# Minibinder mutations against free methionine-R-sulfoxide reductase

The target is free methionine-R-sulfoxide reductase from the Terrabacteria group.

Target sequence: MYNKKGDDMKEKQLDALLENINYEISLLSNMSAFIKQEFKDVSWAGFYLNQDEQLILGPFQGLVACTIIPFDKGVCGACAKNLTTLRVANVHEFSGHIACDSASNSEIVLPIVIDDSLYGVLDLDSTNFNRFQEDDQLMLEKLVNILIKHLKRIKNN

Starting binder sequence: NEIDEDNLTEEEKEELLERRLARLRYEDIIAKAIPYMTEAQKEEFRKVARKAGGDVDKRGEAMAAFVEKVAAEDGSFKAEFDKVKAAN

Here is the predicted structure of the unmutated complex.
Amino acid sequence: MYNKKGDDMKEKQLDALLENINYEISLLSNMSAFIKQEFKDVSWAGFYLNQDEQLILGPFQGLVACTIIPFDKGVCGACAKNLTTLRVANVHEFSGHIACDSASNSEIVLPIVIDDSLYGVLDLDSTNFNRFQEDDQLMLEKLVNILIKHLKRIKNN
Amino acid sequence: NEIDEDNLTEEEKEELLERRLARLRYEDIIAKAIPYMTEAQKEEFRKVARKAGGDVDKRGEAMAAFVEKVAAEDGSFKAEFDKVKAAN
Repeated sequence: MYNKKGDDMKEKQLDALLENINYEISLLSNMSAFIKQEFKDVSWAGFYLNQDEQLILGPFQGLVACTIIPFDKGVCGACAKNLTTLRVANVHEFSGHIACDSASNSEIVLPIVIDDSLYGVLDLDSTNFNRFQEDDQLMLEKLVNILIKHLKRIKNN
Repeated sequence: NEIDEDNLTEEEKEELLERRLARLRYEDIIAKAIPYMTEAQKEEFRKVARKAGGDVDKRGEAMAAFVEKVAAEDGSFKAEFDKVKAAN
């Protein structure tokens, strides 16, 4: 069941956290930490940034990860290529999966689109299967919207 | 084009939630159907998604409209898309 009260808190908490940050790398770093802190059973949370149609490892929380992901590989690549959120209950069943973290069993990847361009992706992994449900996706979409707002804010300053 | 959710009635909040759930469920179906598109259709799909921009609701609606258009124009794709829908 969707927890409306908890969701309102996370949106407001993230917005307040990011409001006084004026550097892109710091926005992404603290958002990664916020997600790792606020979402139970998430083993990795972070960003891959679009560089000439490949994904380059950005700020994250968790174990070491792949540093470059092509658009034709893994859940992150598919998300970047097609600009669609992918919620994968079992990563071992995903065609083209890249095992950046062999302990990962489920994953959600959201595209971050600014104007008409892919900025990057937000990637969360869990050692649990089927960790990411519809309510998690809706909340993460709202958090991505908040990040985009602040990325635009600092660019215009 | 952000919706001010703090000022919605409880009925409006529930309606918005239902709409967003429908969108994300349809996006799950679309993701599974993309492999059955031709390369030209995939390229156009991506252009539609990029043009719709960063608002996930608007982008989801644009992607859904494009997929429905492909299904109406391409019987081979429609057959596979209907199978994906029935399985989900």

All structures and binding changes here are computed predictions, unconfirmed by measurement.

## Trial 1: arginine 46 to valine

Binder Arg46, in helix 2, hydrogen-bonds to target Asn82 and lies against target Lys81 despite their like charges. With valine there, predicted affinity falls. Val46 only grazes target Lys81, Asn82 and Leu83, so reach and hydrogen bonding probably outweigh any relief from repulsion.

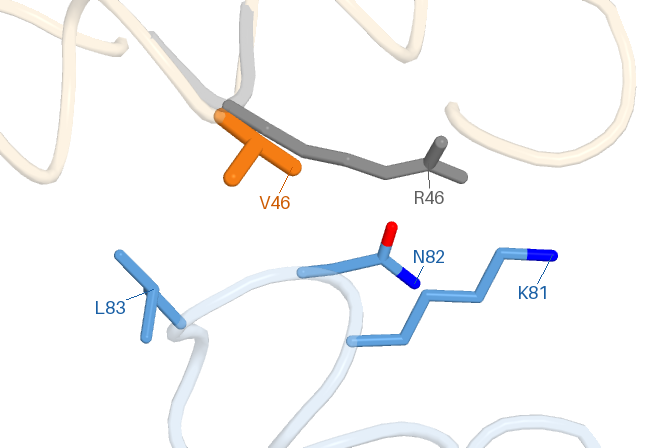
Arginine 46 to valine, with the old side chain gray, the new one orange, and target Lys81, Asn82 and Leu83 blue. Here and below, any dashes link polar atoms that lie close in one sampled model; the discussion ignores those that don't recur across predictions.

## Trial 2: alanine 49 to serine, arginine 59 to asparagine

Binder Ala49, in helix 2, rests on target Leu83. Arg59, in helix 3, hydrogen-bonds to that leucine's backbone and leans on target Val113. Predicted affinity falls sharply. No reliable binding arrangement emerges; serine may suit the leucine poorly, or asparagine may be too short.

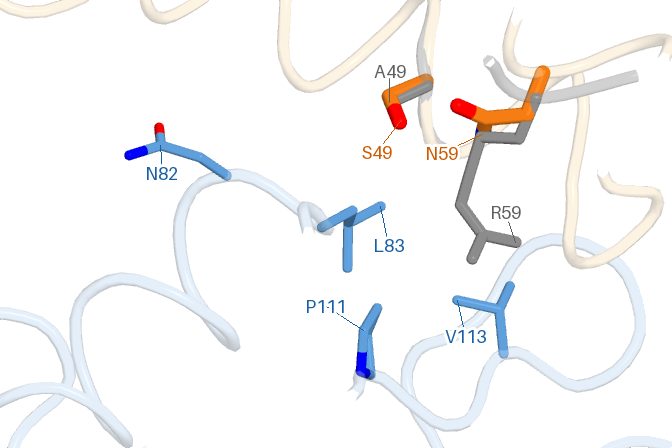
Both mutations overlaid on the earlier pose, near target Leu83 and Val113.

## Trial 3: arginine 46 to lysine, alanine 49 to glycine

Binder Arg46 meets target Lys81 and Asn82, while Ala49 covers target Leu83. The pair is far inferior by the score, and the model cannot place the binder confidently. Lysine offers fewer hydrogen-bond donors, and glycine removes a methyl group and tends to loosen helices; either could matter.

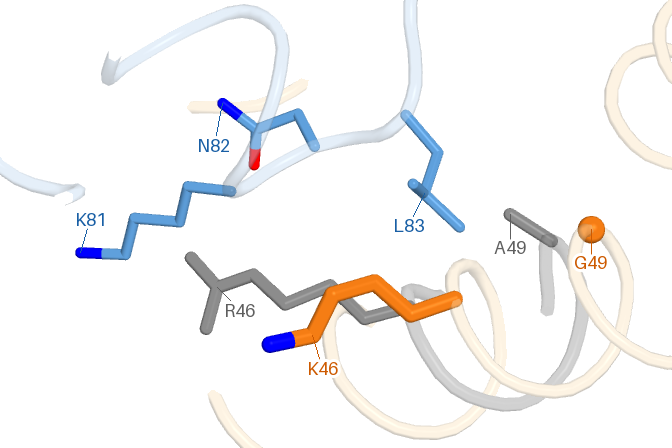
Lysine 46 and glycine 49 with target Lys81, Asn82 and Leu83.

## Trial 4: arginine 23 to lysine, arginine 59 to tryptophan

Binder Arg23, in helix 1, forms a salt bridge with target Glu141, and Arg59 contacts target Leu83 and Val113. These mutations are expected to reduce affinity greatly. The docking becomes uncertain. Lysine keeps its charge, making the bulky tryptophan the likelier cause, though neither is tested alone.

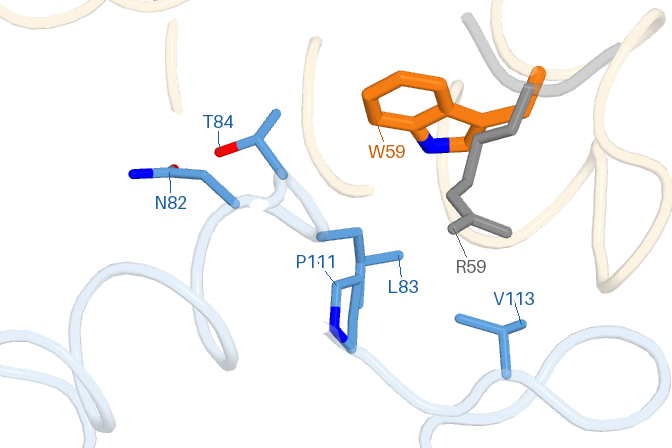
Arginine 59 to tryptophan, overlaid on the earlier pose near target Leu83 and Val113.

## Trial 5: glutamate 5 to serine, aspartate 28 to glutamate

Binder Glu5, in a loop, pairs with target Lys142, and Asp28, in helix 1, pairs with target Arg87. Predicted affinity falls steeply. Ser5 makes no lasting contact, Glu28 keeps the salt bridge, and binder Phe45 leaves target Asn82. The lost charge pair or a shift imposed by the longer acid could be responsible.

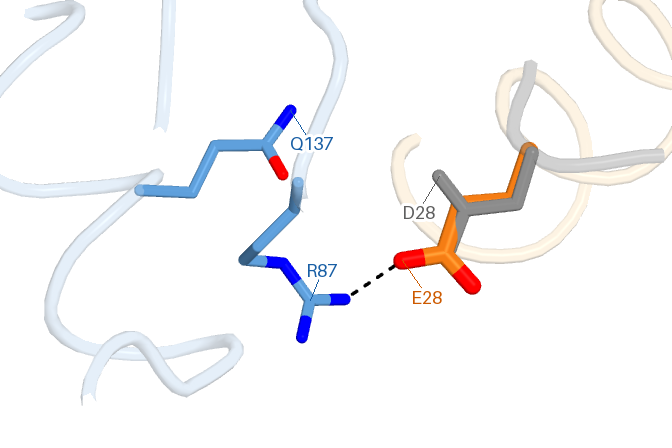
Aspartate 28 to glutamate, with target Arg87 and Gln137.

## Trial 6: valine 56 to alanine

Binder Val56, in helix 3, sits against target Glu141. Alanine is superior by the score, and this design becomes the incumbent. Ala56 retains the contact, while binder Asp55 gains a hydrogen bond to target Asn145 and binder Arg20 settles on target Leu138. The smaller, helix-friendly residue may let the surfaces fit more closely.

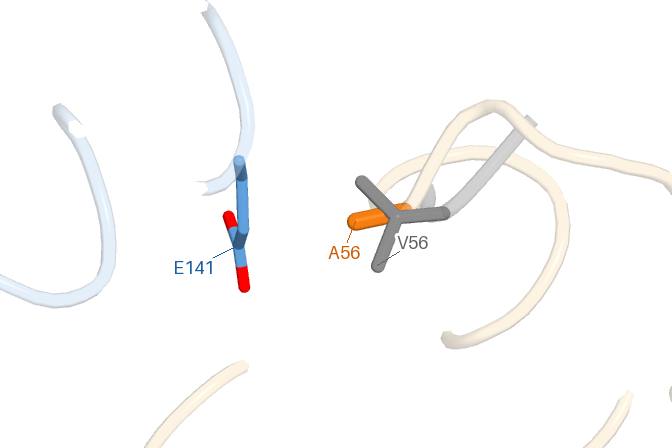
Valine 56 to alanine, beside target Glu141.

## Trial 7: alanine 49 to phenylalanine

Binder Ala49 presents just a methyl group to target Leu83. Phenylalanine is expected to reduce affinity greatly relative to the new incumbent. The ring still meets Leu83, but binder Arg46 parts from target Lys81 and the bond from binder Asp55 to target Asn145 disappears. The extra bulk probably wedges the partners apart.

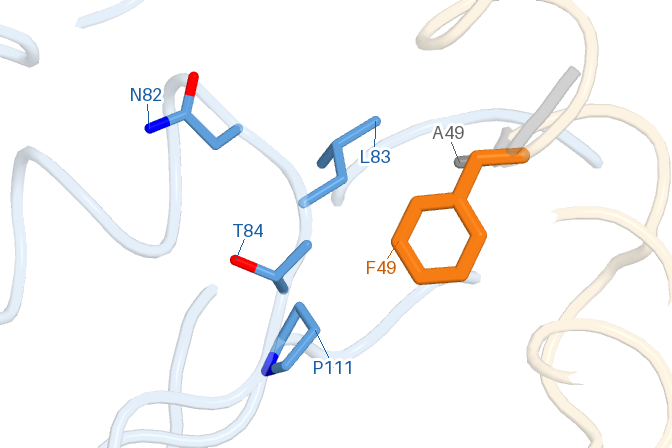
Alanine 49 to phenylalanine, with target Asn82, Leu83, Thr84 and Pro111.

## Trial 8: threonine 9 to serine

Binder Thr9 lies in a loop without persistent target contact. Predicted affinity is essentially unchanged, and the incumbent stays. Ser9 also stays clear of the target, which likely explains the indifference.

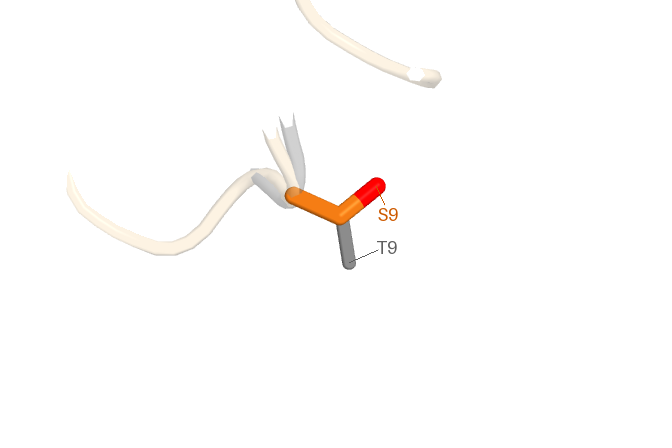
Threonine 9 to serine, with no target residue near enough to draw.

## Trial 9: aspartate 28 to glutamate, arginine 59 to valine

In the incumbent, Asp28 pairs with target Arg87 and Arg59 rests on target Val113. The variant is far inferior by the score. It has no dependable modelled placement. Valine lacks arginine's reach, but Glu28 also featured in trial 5, so both remain suspect.

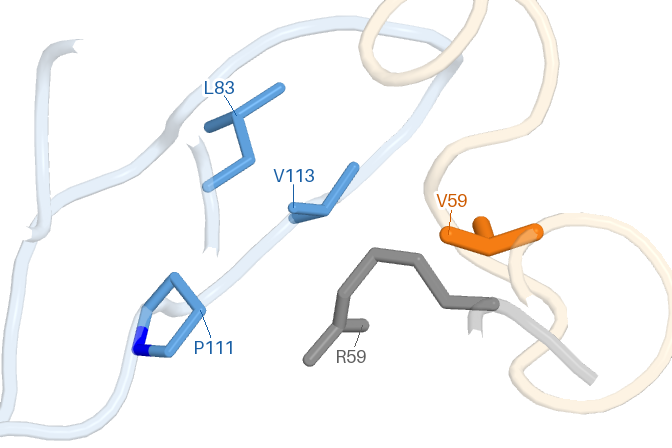
Arginine 59 to valine, overlaid on the earlier pose near target Leu83, Pro111 and Val113.

## Trial 10: leucine 24 to methionine

Binder Leu24, in helix 1, nestles against target Glu134, Gln137 and Leu138. Methionine leaves predicted affinity about level and is not kept. It covers the same residues, suggesting that another nonpolar side chain serves equally well. Binder Glu27 gains contact with target Thr84 and a hydrogen bond to the backbone of target Thr85, without evident net benefit.

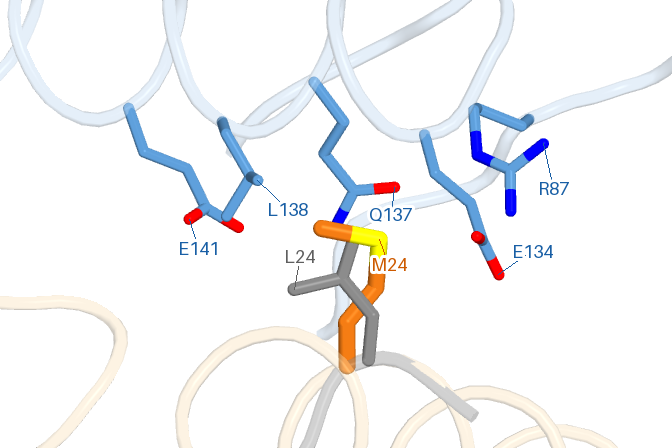
Leucine 24 to methionine, with target Glu134, Gln137 and Leu138.

## Trial 11: alanine 31 to asparagine, methionine 63 to glutamine

Binder Ala31, in helix 1, only brushes target Thr84, while Met63, in helix 3, lies against it. Predicted affinity rises, and both mutations join Ala56 in the incumbent.

Asn31 hydrogen-bonds to target Thr84 and the Thr85 backbone, and touches target Leu86. Gln63 bonds to the backbone of target Asn82 and Leu83. Binder Glu27 also engages target Thr84 and Thr85. Amides can both donate and accept hydrogen bonds, which plausibly suits this loop's exposed polar groups, but the credit cannot be divided between the mutations.

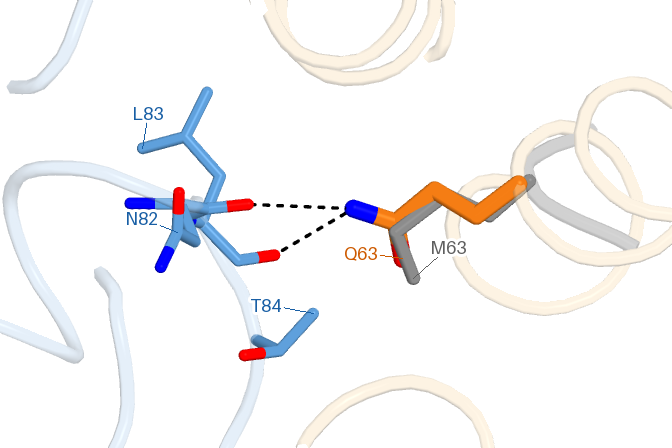
Methionine 63 to glutamine, with target Asn82, Leu83 and Thr84.

## Trial 12: leucine 24 to valine

Binder Leu24 still covers target Glu134, Gln137 and Leu138. Valine is comparable by the score, so leucine stays. Val24 keeps those partners, again suggesting tolerance of different nonpolar shapes. Elsewhere, binder Arg46 bonds to target Asn82, binder Asp28 approaches the like-charged target Glu134, and binder Gly54 loses its backbone bond to target Val113.

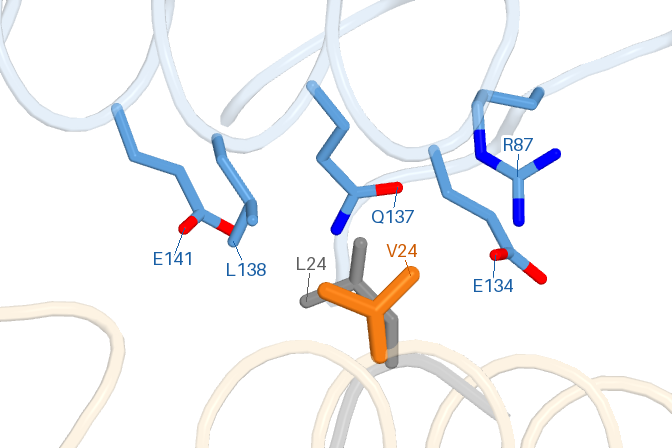
Leucine 24 to valine, with target Glu134, Gln137 and Leu138.

## Trial 13: arginine 50 to phenylalanine

Binder Arg50, in helix 2, lies across target Leu83 and Asp116. Predicted affinity hardly moves, and the mutation is not carried forward. Phe50 additionally reaches target Ser117 and Leu118, and binder Arg46 finds new partners. These gains may be offset as binder Phe45 leaves target Asn82 and binder Gly54 loses its bond to target Val113.

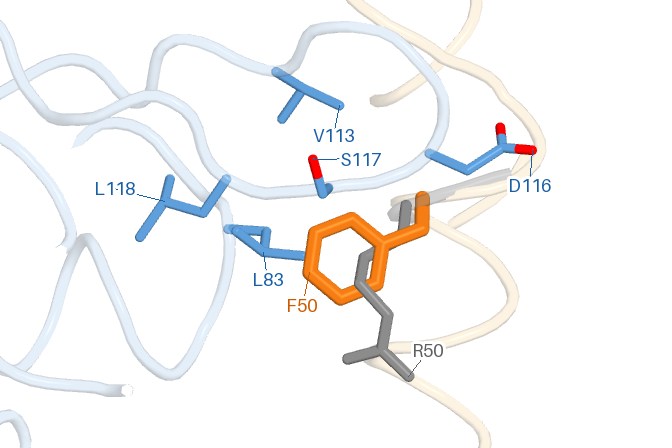
Arginine 50 to phenylalanine, with target Leu83, Asp116, Ser117 and Leu118.

## Trial 14: alanine 49 to valine, arginine 59 to phenylalanine

Binder Ala49 touches target Leu83, and Arg59 bonds to that residue's backbone while resting on target Val113. Together the mutations are expected to reduce affinity severely. The model finds no convincing complex. Valine may crowd the leucine, and phenylalanine cannot supply the hydrogen bond, but their effects are not separable.

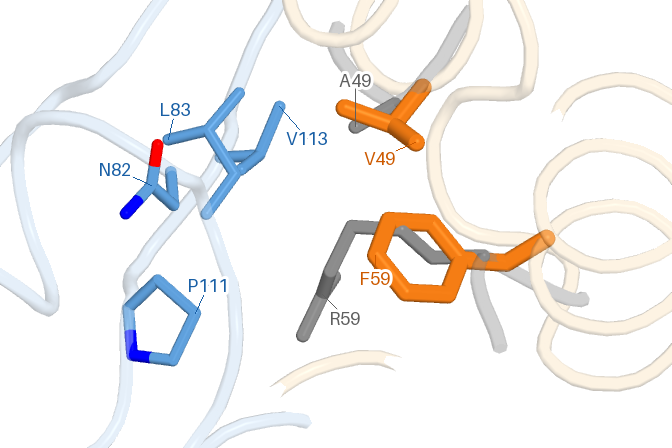
Both mutations overlaid on the earlier pose, near target Leu83 and Val113.

## Trial 15: arginine 59 to lysine

Binder Arg59 spans target Val113 and the Leu83 backbone. With lysine, predicted affinity falls. Lys59 only skims target Leu83, Thr84, Thr85 and Pro111, and binder Glu27 loses its hold on those threonines. Positive charge alone seems insufficient; arginine's length and flat, hydrogen-bonding tip probably matter.

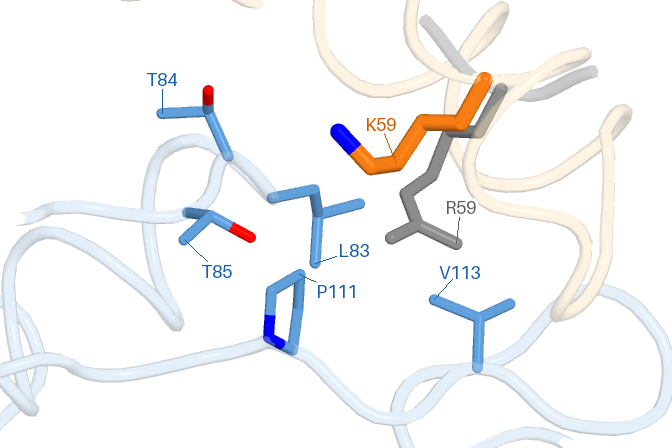
Arginine 59 to lysine, with target Leu83, Thr84, Thr85, Pro111 and Val113.

## The resulting design

The best design is the trial 11 incumbent, carrying valine 56 to alanine, alanine 31 to asparagine and methionine 63 to glutamine. Its predicted affinity is far above that of the start, and its interface is confidently modelled.

Final sequence: NEIDEDNLTEEEKEELLERRLARLRYEDIINKAIPYMTEAQKEEFRKVARKAGGDADKRGEAQAAFVEKVAAEDGSFKAEFDKVKAAN

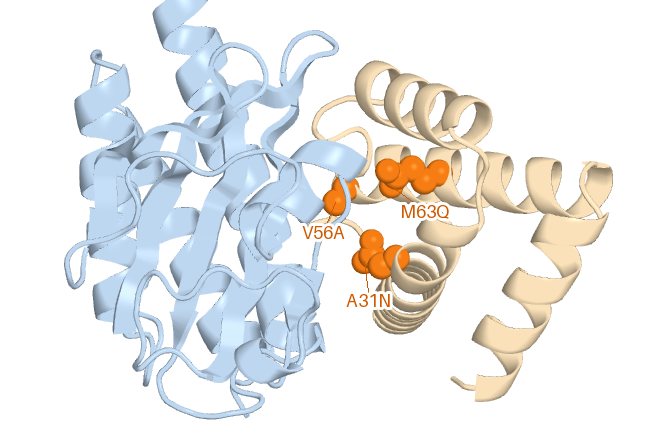
The final complex, with the target pale blue, the binder pale orange and the mutated side chains as orange spheres.

## What this target wants

The predictions favor hydrogen-bonding side chains around target Asn82 to Thr85: arginine at binder position 59, and asparagine at 31 together with glutamine at 63. Every variant replacing Arg59 fares worse, although only lysine is tested alone. Arg46 is also preferred to valine, despite the nearby target Lys81.

Small residues are favored at binder position 49, against target Leu83, and at 56, against target Glu141. Alanine suits both, while an aromatic ring at 49 is costly.

Binder helix 1 contributes a nonpolar residue at 24, against target Leu138, where leucine, methionine and valine perform similarly. Around it, binder Arg23, Arg25 and Asp28 form salt bridges with target Glu141, Glu134 and Arg87, respectively, though their individual worth is untested.

The predictions argue against adding bulk at 49, replacing Arg59 or shortening Arg46 to valine, and suggest caution about lengthening Asp28. Extra contacts, as with Phe50, need not raise predicted affinity when others are lost.